# Designing a minibinder against ribosomal silencing factor RsfS

The site on ribosomal silencing factor RsfS, from the Terrabacteria group, posed a problem of mixed chemistry. Aromatic and aliphatic side chains lay among serines, arginines and acids, so a binder had to cover the greasy patches without stranding polar groups. All structures and outcomes described here were computed from models of the complex, not measured.

Target sequence: MTDNVKKIIEILDKAVVFDTKVYDMTSLTPFYDFSIIASVKNSRQGNAAVDYLRKDAPLNGFTIRSISGHSDSRWFLVDLNDIVVHIFVGDERDRYNLDGLYSHNFR

Starting binder: MSPEYFLLVLPVFIENEEELKKYEEFIDSKNISESQKEYAKEAIREAYKNGEKLNLIFVYGSSPEVEIDMTGHRKVVLPAPNLQ

Predicted complex (target, then binder):
């Protein structure tokens, strides 16, 4: 786990997120290095997690290139260039199953 | 219930011709139809021309009923029947 990934996880830990996973993306795409996927219980907690990233990621030297999702969304995406953060509400995470493709450790 | 598909999500913001070519080559490398490749490349070229951001989403699996419920930037959803 790189220092940059660690910094983003520390920001997310300020929010009420759970089941945070980190995936190395370099075998799937040349366009970024890591995905961080975390869960929240509702959209309000999702927005709070995004707000922590919006405030603290630039303070730690990250550029926020884009944010997808808004107040009642169940899937939020924060593009930090080399790191892409996904925040899912409830069952939405299993519905899209990014974890399945990104894990590389399919048994 | 087992997932019928897997998503690869690429947030895209293209700032120069070299980046555009890399995305086009990546799209060309996928096991999808030629019409889907052209659709994706035209969308990416349009976004580049207009200075716009988009989310490029590859859906691996056979479910045409997958609804991508993500708001904000334009989505380009590409069904890809096989993992590559």
């Amino acid at each position: 786990m790189t220092d940059n990934v660690k910094k983003i996880i520390e920001i997310l830990d300020k929010a009420v997120v759970f089941d945070t996973k980190v995936y190395d993306m370099t075998s799937l795409t040349p366009f970024y290095d890591f995905s961080i996927i975390a869960s929240v219980k509702n959209s309000r907690q999702g927005n709070a997690a995004v707000d922590y990233l919006r405030k603290d990621a630039p303070l730690n030297g990250f550029t926020i290139r884009s944010i997808s999702g808004h107040s009642d969304s169940r899937w939020f995406l924060v593009d930090l260039n080399d790191i892409v953060v996904h925040i899912f509400v409830g069952d939405e995470r299993d519905r899209y199953n990014l974890d399945g493709l990104y894990s590389h450790n399919f048994r | 219930m087992s997932p019928e598909y897997f998503l690869l999500v690429l947030p895209v913001f293209i700032e120069n011709e070299e980046e555009l070519k890399k995305y086009e080559e990546f799209i060309d490398s996928k096991n999808i139809s030629e019409s889907q490749k052209e659709y994706a490349k035209e969308a990416i070229r349009e976004a580049y021309k207009n200075g716009e951001k988009l989310n490029l989403i590859f859906v691996y699996g056979s479910s045409p009923e997958v609804e991508i419920d993500m708001t904000g930037h334009r989505k380009v959803v590409l069904p890809a029947p096989n993992l590559q």

The binder's first strand ran across target Y96, L98, W75 and L77. Its first helix leaned on target F31, and its loop from E67 to H73 reached target Y96 and H70. Each mutant was made from, and compared with, the best design so far, called the template.

1. F6L+T71E+P81K. Binder F6 had rested on target N97, G100 and L101, T71 had hydrogen-bonded to target G69, H70 and S73, and P81 had no lasting partner. Predicted binding was improved, and this mutant became the template. L6 and E71 kept the old contacts, K81 stayed free, and binder L83 gained target L101. No single mutation could be credited.

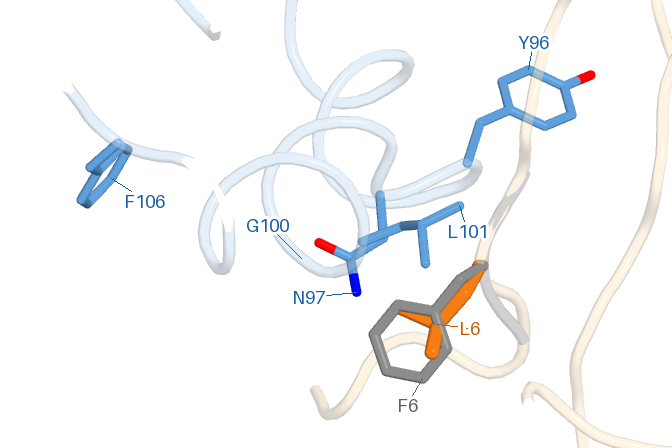
F6L near target N97, G100 and L101, with the old side chain gray, the new one orange and target residues blue. In every panel, a dashed line is a polar contact in that particular model; the description keeps to bonds found in a majority of the models.

2. V9E+K53I+E67T. Binder V9 had lain against target W75 and H86, while K53 bonded to the backbone of target R65 and E67 used its own backbone to hold target R95 and Y96. The mutant ranked far lower. It could not be placed reliably, plausibly because a carboxylate was costly to bury where valine had been.

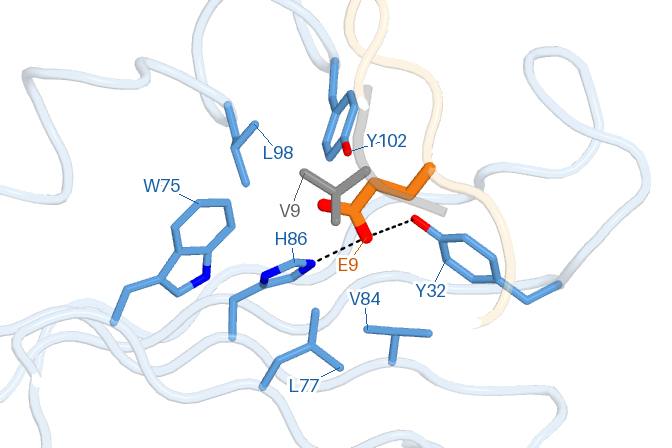
V9E among target Y32, W75, H86 and Y102.

3. S2P+F13A+N55Y. Binder S2 had been free of the target, F13 had touched target R65, and N55, on the second strand, had hydrogen-bonded to target S68. Predicted binding was much weaker. No dependable arrangement emerged, so contacts could not explain the loss.

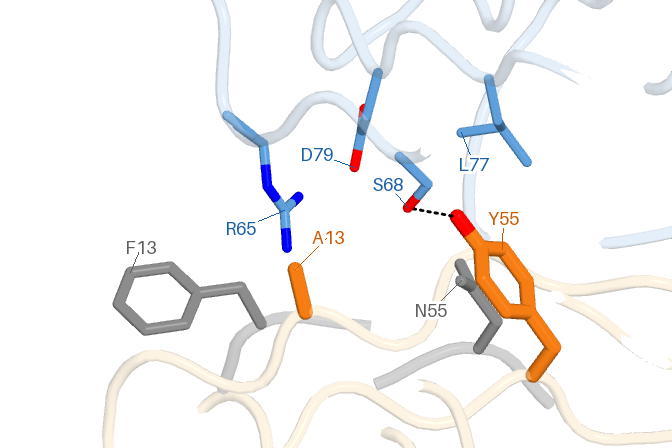
N55Y and F13A beside target R65, S68, L77 and D79.

4. V12K+E67P+L83Y. Binder V12 had grazed target R65, the E67 backbone had bonded to target R95 and Y96, and L83 had met target L101. This was expected to be a far weaker binder. Its placement was uncertain; lysine may have been repelled by target R65, or proline may have distorted the loop.

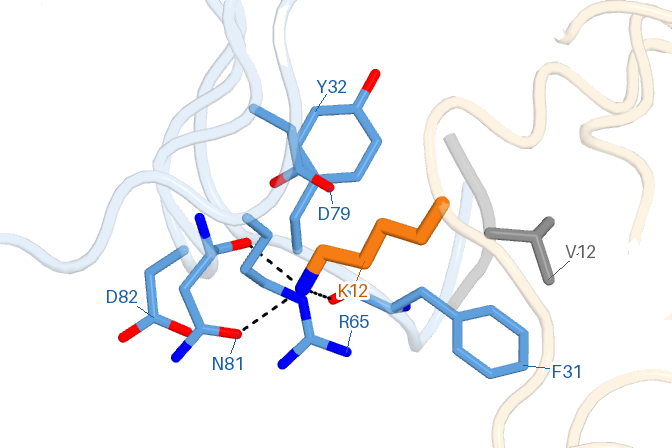
V12K near target R65, D79 and D82.

5. Y5E+M70E+E71D. Binder Y5 had brushed target R95, Y96 and N97, M70 had covered target S68, W75 and L77, and E71 had held the target's H70 loop. Predicted binding was greatly reduced. The binder shifted: E70 made only a backbone bond to target H70, D71 reached target W75 but sat near the like-charged E92, and binder L6, L7 and L8 lost contacts. Putting an acid over a hydrophobic patch probably contributed.

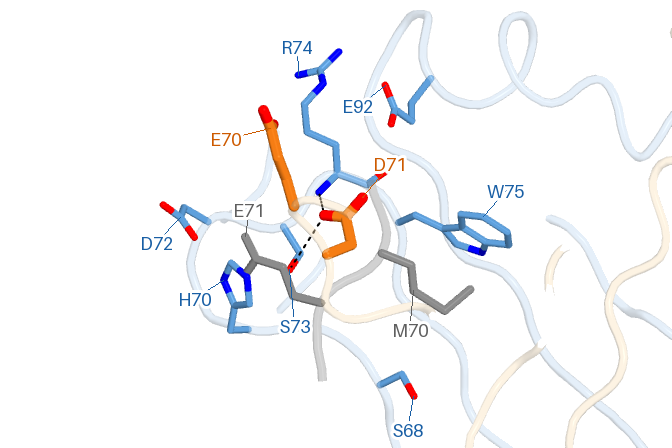
E71D and M70E with target H70, S73, W75 and E92.

6. N55L+D69S+L83E. Binder N55 had bonded to target S68, L83 had leaned on target L101, and D69 had made a backbone bond to target Y96 while sitting near target E92. The mutant ranked lower. S69 removed the charge conflict and added a bond to target Y96, but L55 only skimmed target L77 and E83 disengaged. Those losses, with others nearby, apparently outweighed the gain.

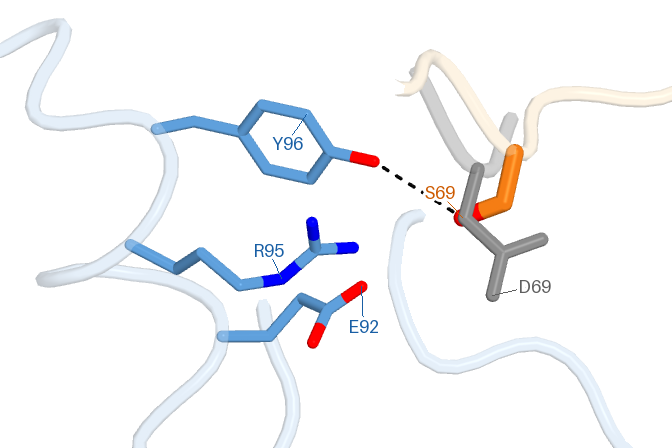
D69S beside target E92, R95 and Y96.

7. V9W+P11R+N55L. Binder V9 had fitted against target W75 and H86, P11 against target L77, D79 and V84, and N55 had bonded to target S68. Predicted binding was far weaker. The model offered no convincing complex, perhaps because bulky side chains kept the first strand from lying close.

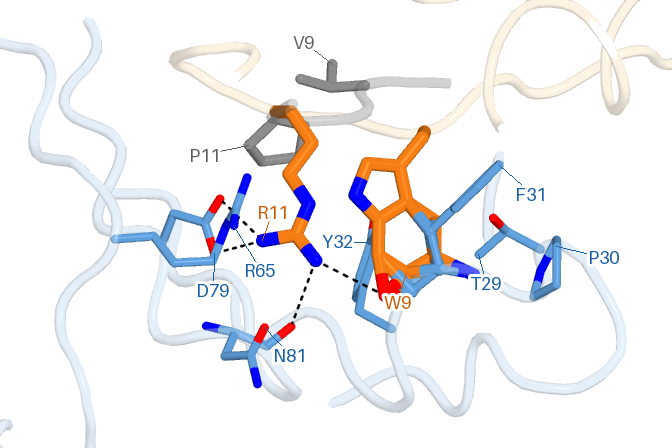
P11R and V9W near target F31, Y32, R65 and D79.

8. L7A+I68L+M70A. Binder L7 had contacted target W75, Y96 and L98, I68 had touched target Y96, and M70 had spanned target S68, W75 and L77. The result was expected to be a weaker binder. A7 made only a backbone bond to target Y96, L68 and A70 lost contact, and the binder loop's backbone bonds to target Y96 disappeared. The alanines were probably too short to cover this surface.

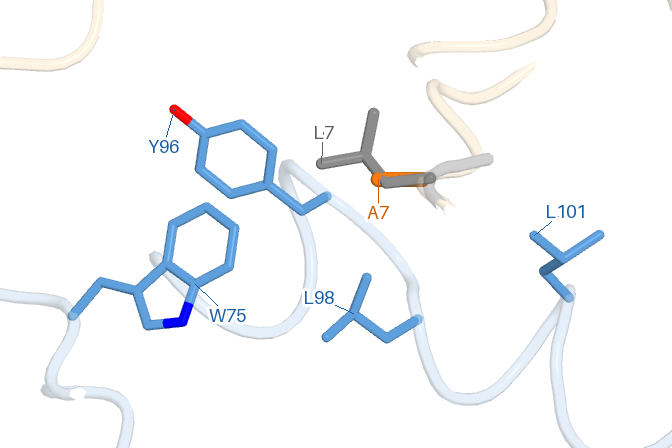
L7A facing target W75, Y96 and L98.

9. L7P+I32L+D69P. Binder L7 had sat among target W75, Y96 and L98, I32 had no stable contact, and the D69 backbone had bonded to target Y96. This mutant ranked much lower. Its binding mode was unresolved. Proline lacks an amide hydrogen and restricts the backbone, so it may have disrupted the strand, the loop or both.

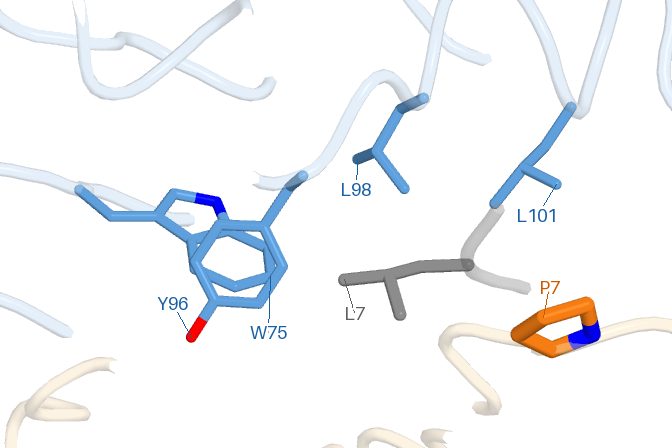
L7P with target W75, Y96, L98 and L101.

10. F13D+K22I+H73Y. Binder F13 had lain on target R65, K22 on target F31, and H73 had bonded to the backbone of target I67. Predicted binding was sharply reduced. Without a trustworthy structure, the cause remained unclear.

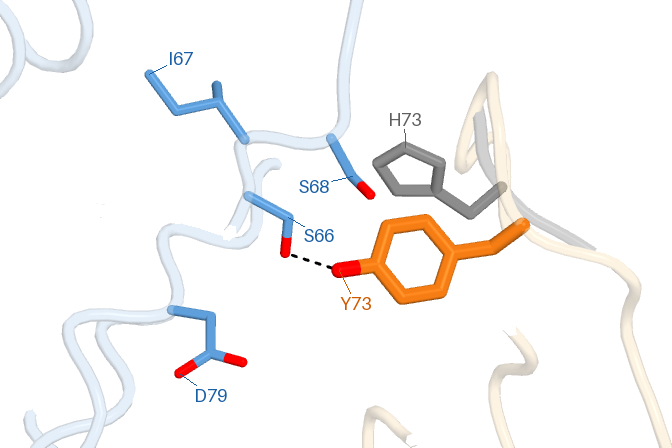
H73Y near target S66, I67 and S68.

11. Y5H+N55S+E67W. Binder Y5 had lightly touched target R95, Y96 and N97, N55 had bonded to target S68, and the E67 backbone had engaged target R95 and Y96. A much weaker binder was expected. It found no reliable position; tryptophan might have crowded the target helix, though nothing isolated that effect.

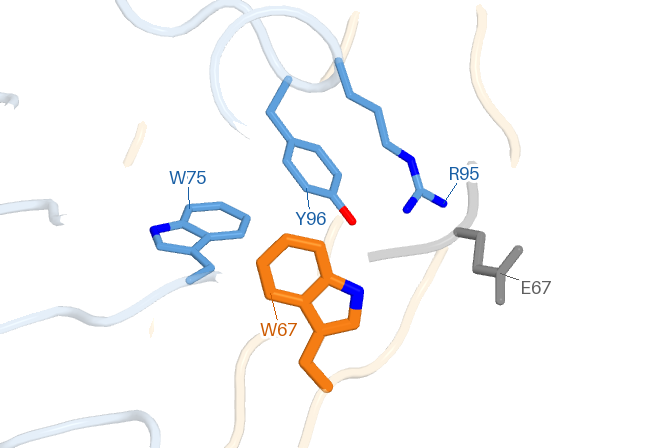
E67W, laid onto the template's pose, with target W75, R95 and Y96.

12. F13A+N55Y+M70L. Binder F13 had touched target R65, N55 had bonded to target S68, and M70 had covered target S68, W75 and L77. The mutant ranked higher and became the template. A13 still met target R65, L70 retained target W75 and L77, and Y55 both bonded to target S68 and reached L77, as suits a ring bearing a hydroxyl. Binder E71 gained a backbone bond to target S68, although L7, V9 and K53 gave up contacts. Since mutant 3 shared F13A and N55Y, the difference lay in adding M70L, omitting S2P, or both.

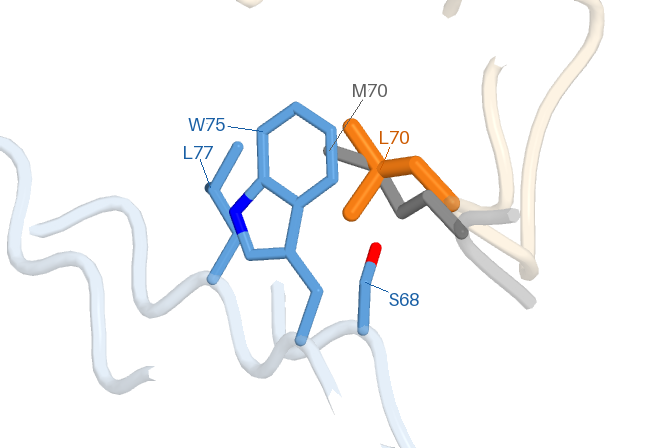
M70L beside target S68, W75 and L77.

13. P3A+Y23L+L83Y. Binder P3 had met target N97, Y23 had rested on target F31, and L83 had bridged target L101 and F106. Predicted binding was reduced. A3 and L23 kept their partners, Y83 lost target F106, and binder Y5 lost its bond to target R95. Other contacts appeared, however, leaving no clean explanation.

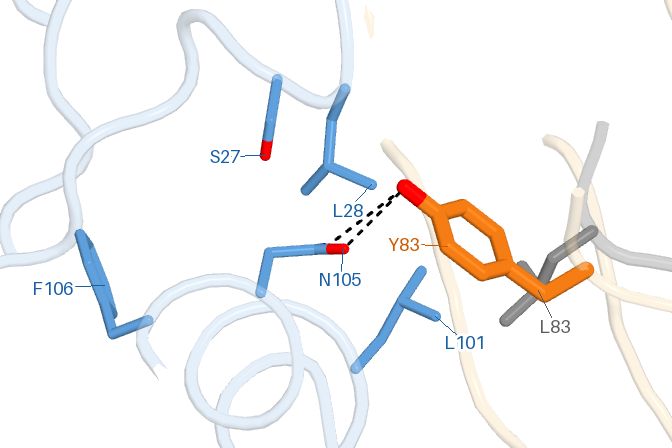
L83Y near target L28, L101 and F106.

14. N16S+Y55R+D69P. Binder N16 had no regular partner, Y55 had engaged target S68 and L77, and D69 had bonded through its backbone to target Y96. The mutant ranked far lower. No clear complex formed in the model, as in the earlier mutant carrying D69P. A constrained loop was one possible cause, and a charge beside target L77 another.

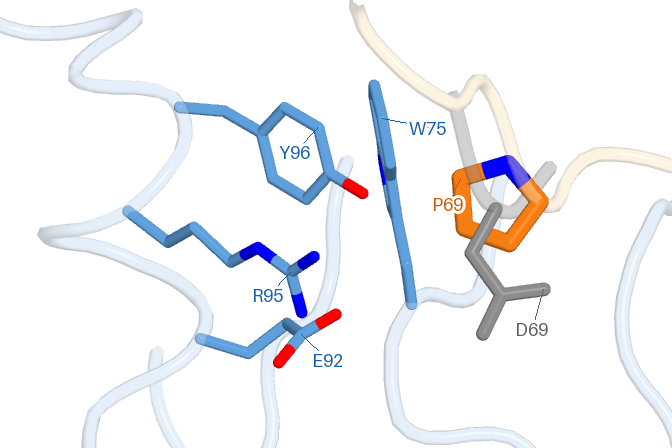
D69P with target E92, R95 and Y96.

15. L7W+L10F+D69I. Binder L7 had nestled against target Y96 and L98, L10 against target T29, and the D69 backbone had held target Y96. Predicted binding was much weaker. The geometry was uncertain, but the larger rings may have overfilled the space along the first strand.

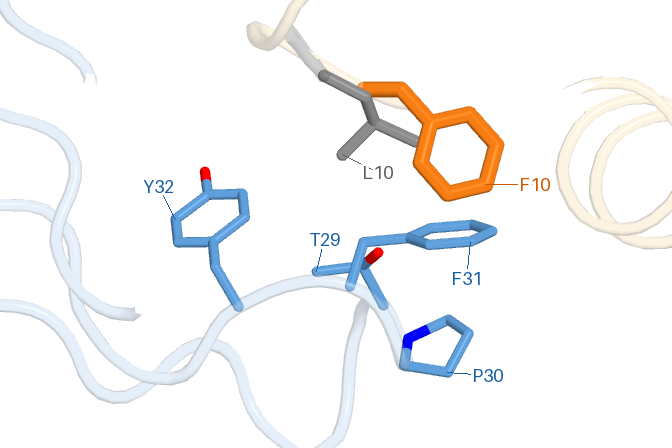
L10F beside target T29, P30, F31 and Y32.

16. P3Y+Y23N+L70Y. Binder P3 had contacted target N97, Y23 target F31, and L70 target W75 and L77. This was expected to be a far weaker binder. It lacked a credible placement. Tyrosine may have fitted poorly where methionine and leucine had served, and asparagine offered target F31 little nonpolar surface.

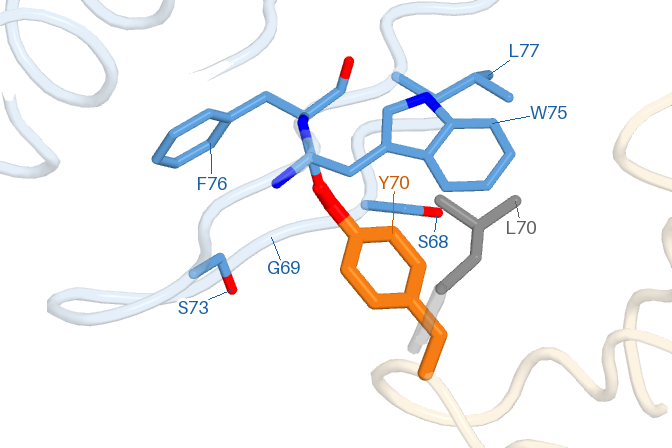
L70Y among target S68, S73, W75 and L77.

17. P11R+I68L+D69K. Binder P11 had sat on target L77, D79 and V84, while I68 and D69 had both engaged target Y96. Predicted binding was greatly reduced. No reliable complex resulted, despite the possibility of salt bridges to target D79 and E92. As in mutant 7, arginine may have been too large for position 11.

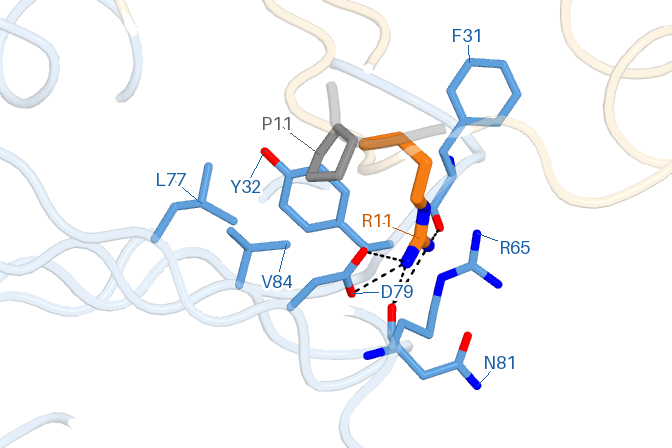
P11R near target R65, L77, D79 and V84.

18. P11Y+A13T+K22M. Binder P11 had covered target L77, D79 and V84 and made a backbone bond to target R65, which A13 also touched; K22 had just reached target F31. The mutant ranked much lower. Y11 bonded to target S66 and kept D79 but lost L77, V84 and the R65 bond. T13 only grazed target R65, M22 settled on target F31, and binder V9 lost target H86. The new contacts apparently could not replace proline's compact fit.

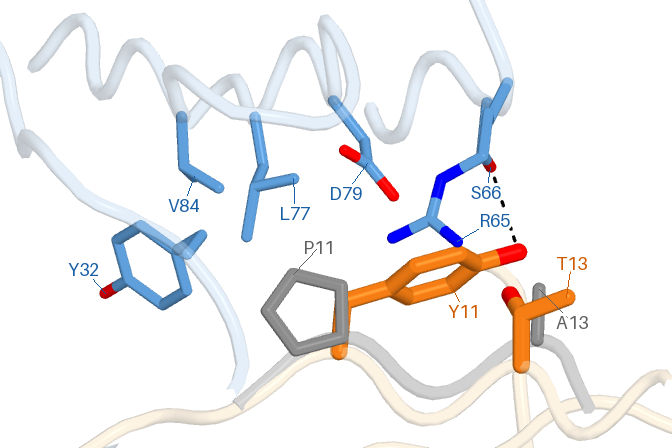
P11Y and A13T with target R65, S66, L77, D79 and V84.

19. L7I+Y55N+Y60I. Binder L7 had touched target Y96 and L98, Y55 target S68 and L77, and Y60 target L101. Predicted binding was far weaker. The binder's position was poorly defined. Asparagine had served at position 55 in earlier templates, so altered branching at 7 or the lost ring at 60 may have contributed.

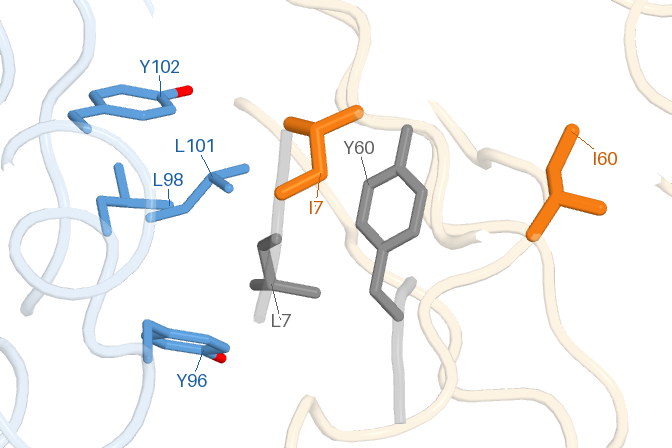
L7I and Y60I, laid onto the template's pose, with target Y96, L98, L101 and Y102.

The best design was mutant 12, which carried F6L+F13A+N55Y+M70L+T71E+P81K. It ranked far higher than the start, and its interface was predicted with confidence.

Final binder: MSPEYLLLVLPVAIENEEELKKYEEFIDSKNISESQKEYAKEAIREAYKNGEKLYLIFVYGSSPEVEIDLEGHRKVVLPAKNLQ

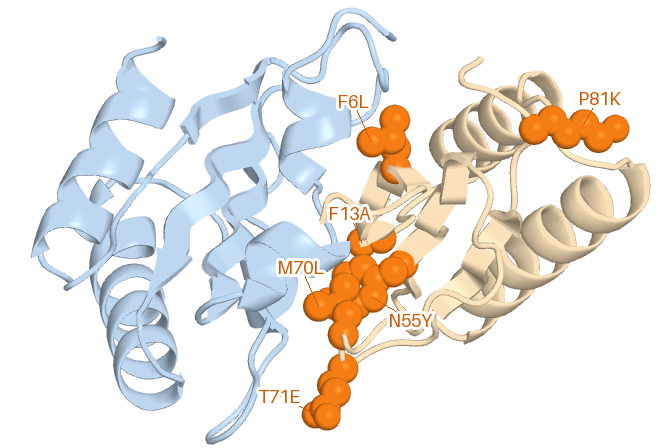
The whole final complex, with the target pale blue, the binder pale orange and side chains that differ from the start as orange spheres.

The predictions favored a first strand of modest-sized hydrophobic residues: binder L6 on target G100 and L101, L7 on target Y96 and L98, V9 on target W75 and H86, and P11 on target L77 and V84. They also favored an aliphatic side chain at binder position 70 over target W75 and L77, within a loop whose backbone could bond to target Y96. In the best combination, binder Y55 supplied both a hydrogen bond and nonpolar contact, Y23 and F26 covered target F31, and Y60 and L83 covered target L101.

Designs ranked lower when they carried acids at binder positions 9 or 70, bulky replacements at 7, 9, 10 or 11, or prolines at 7, 67 or 69. No mutant that replaced binder D69 ranked higher, despite its nearness to target E92. Because mutations always came in groups, these preferences were inferred from combinations.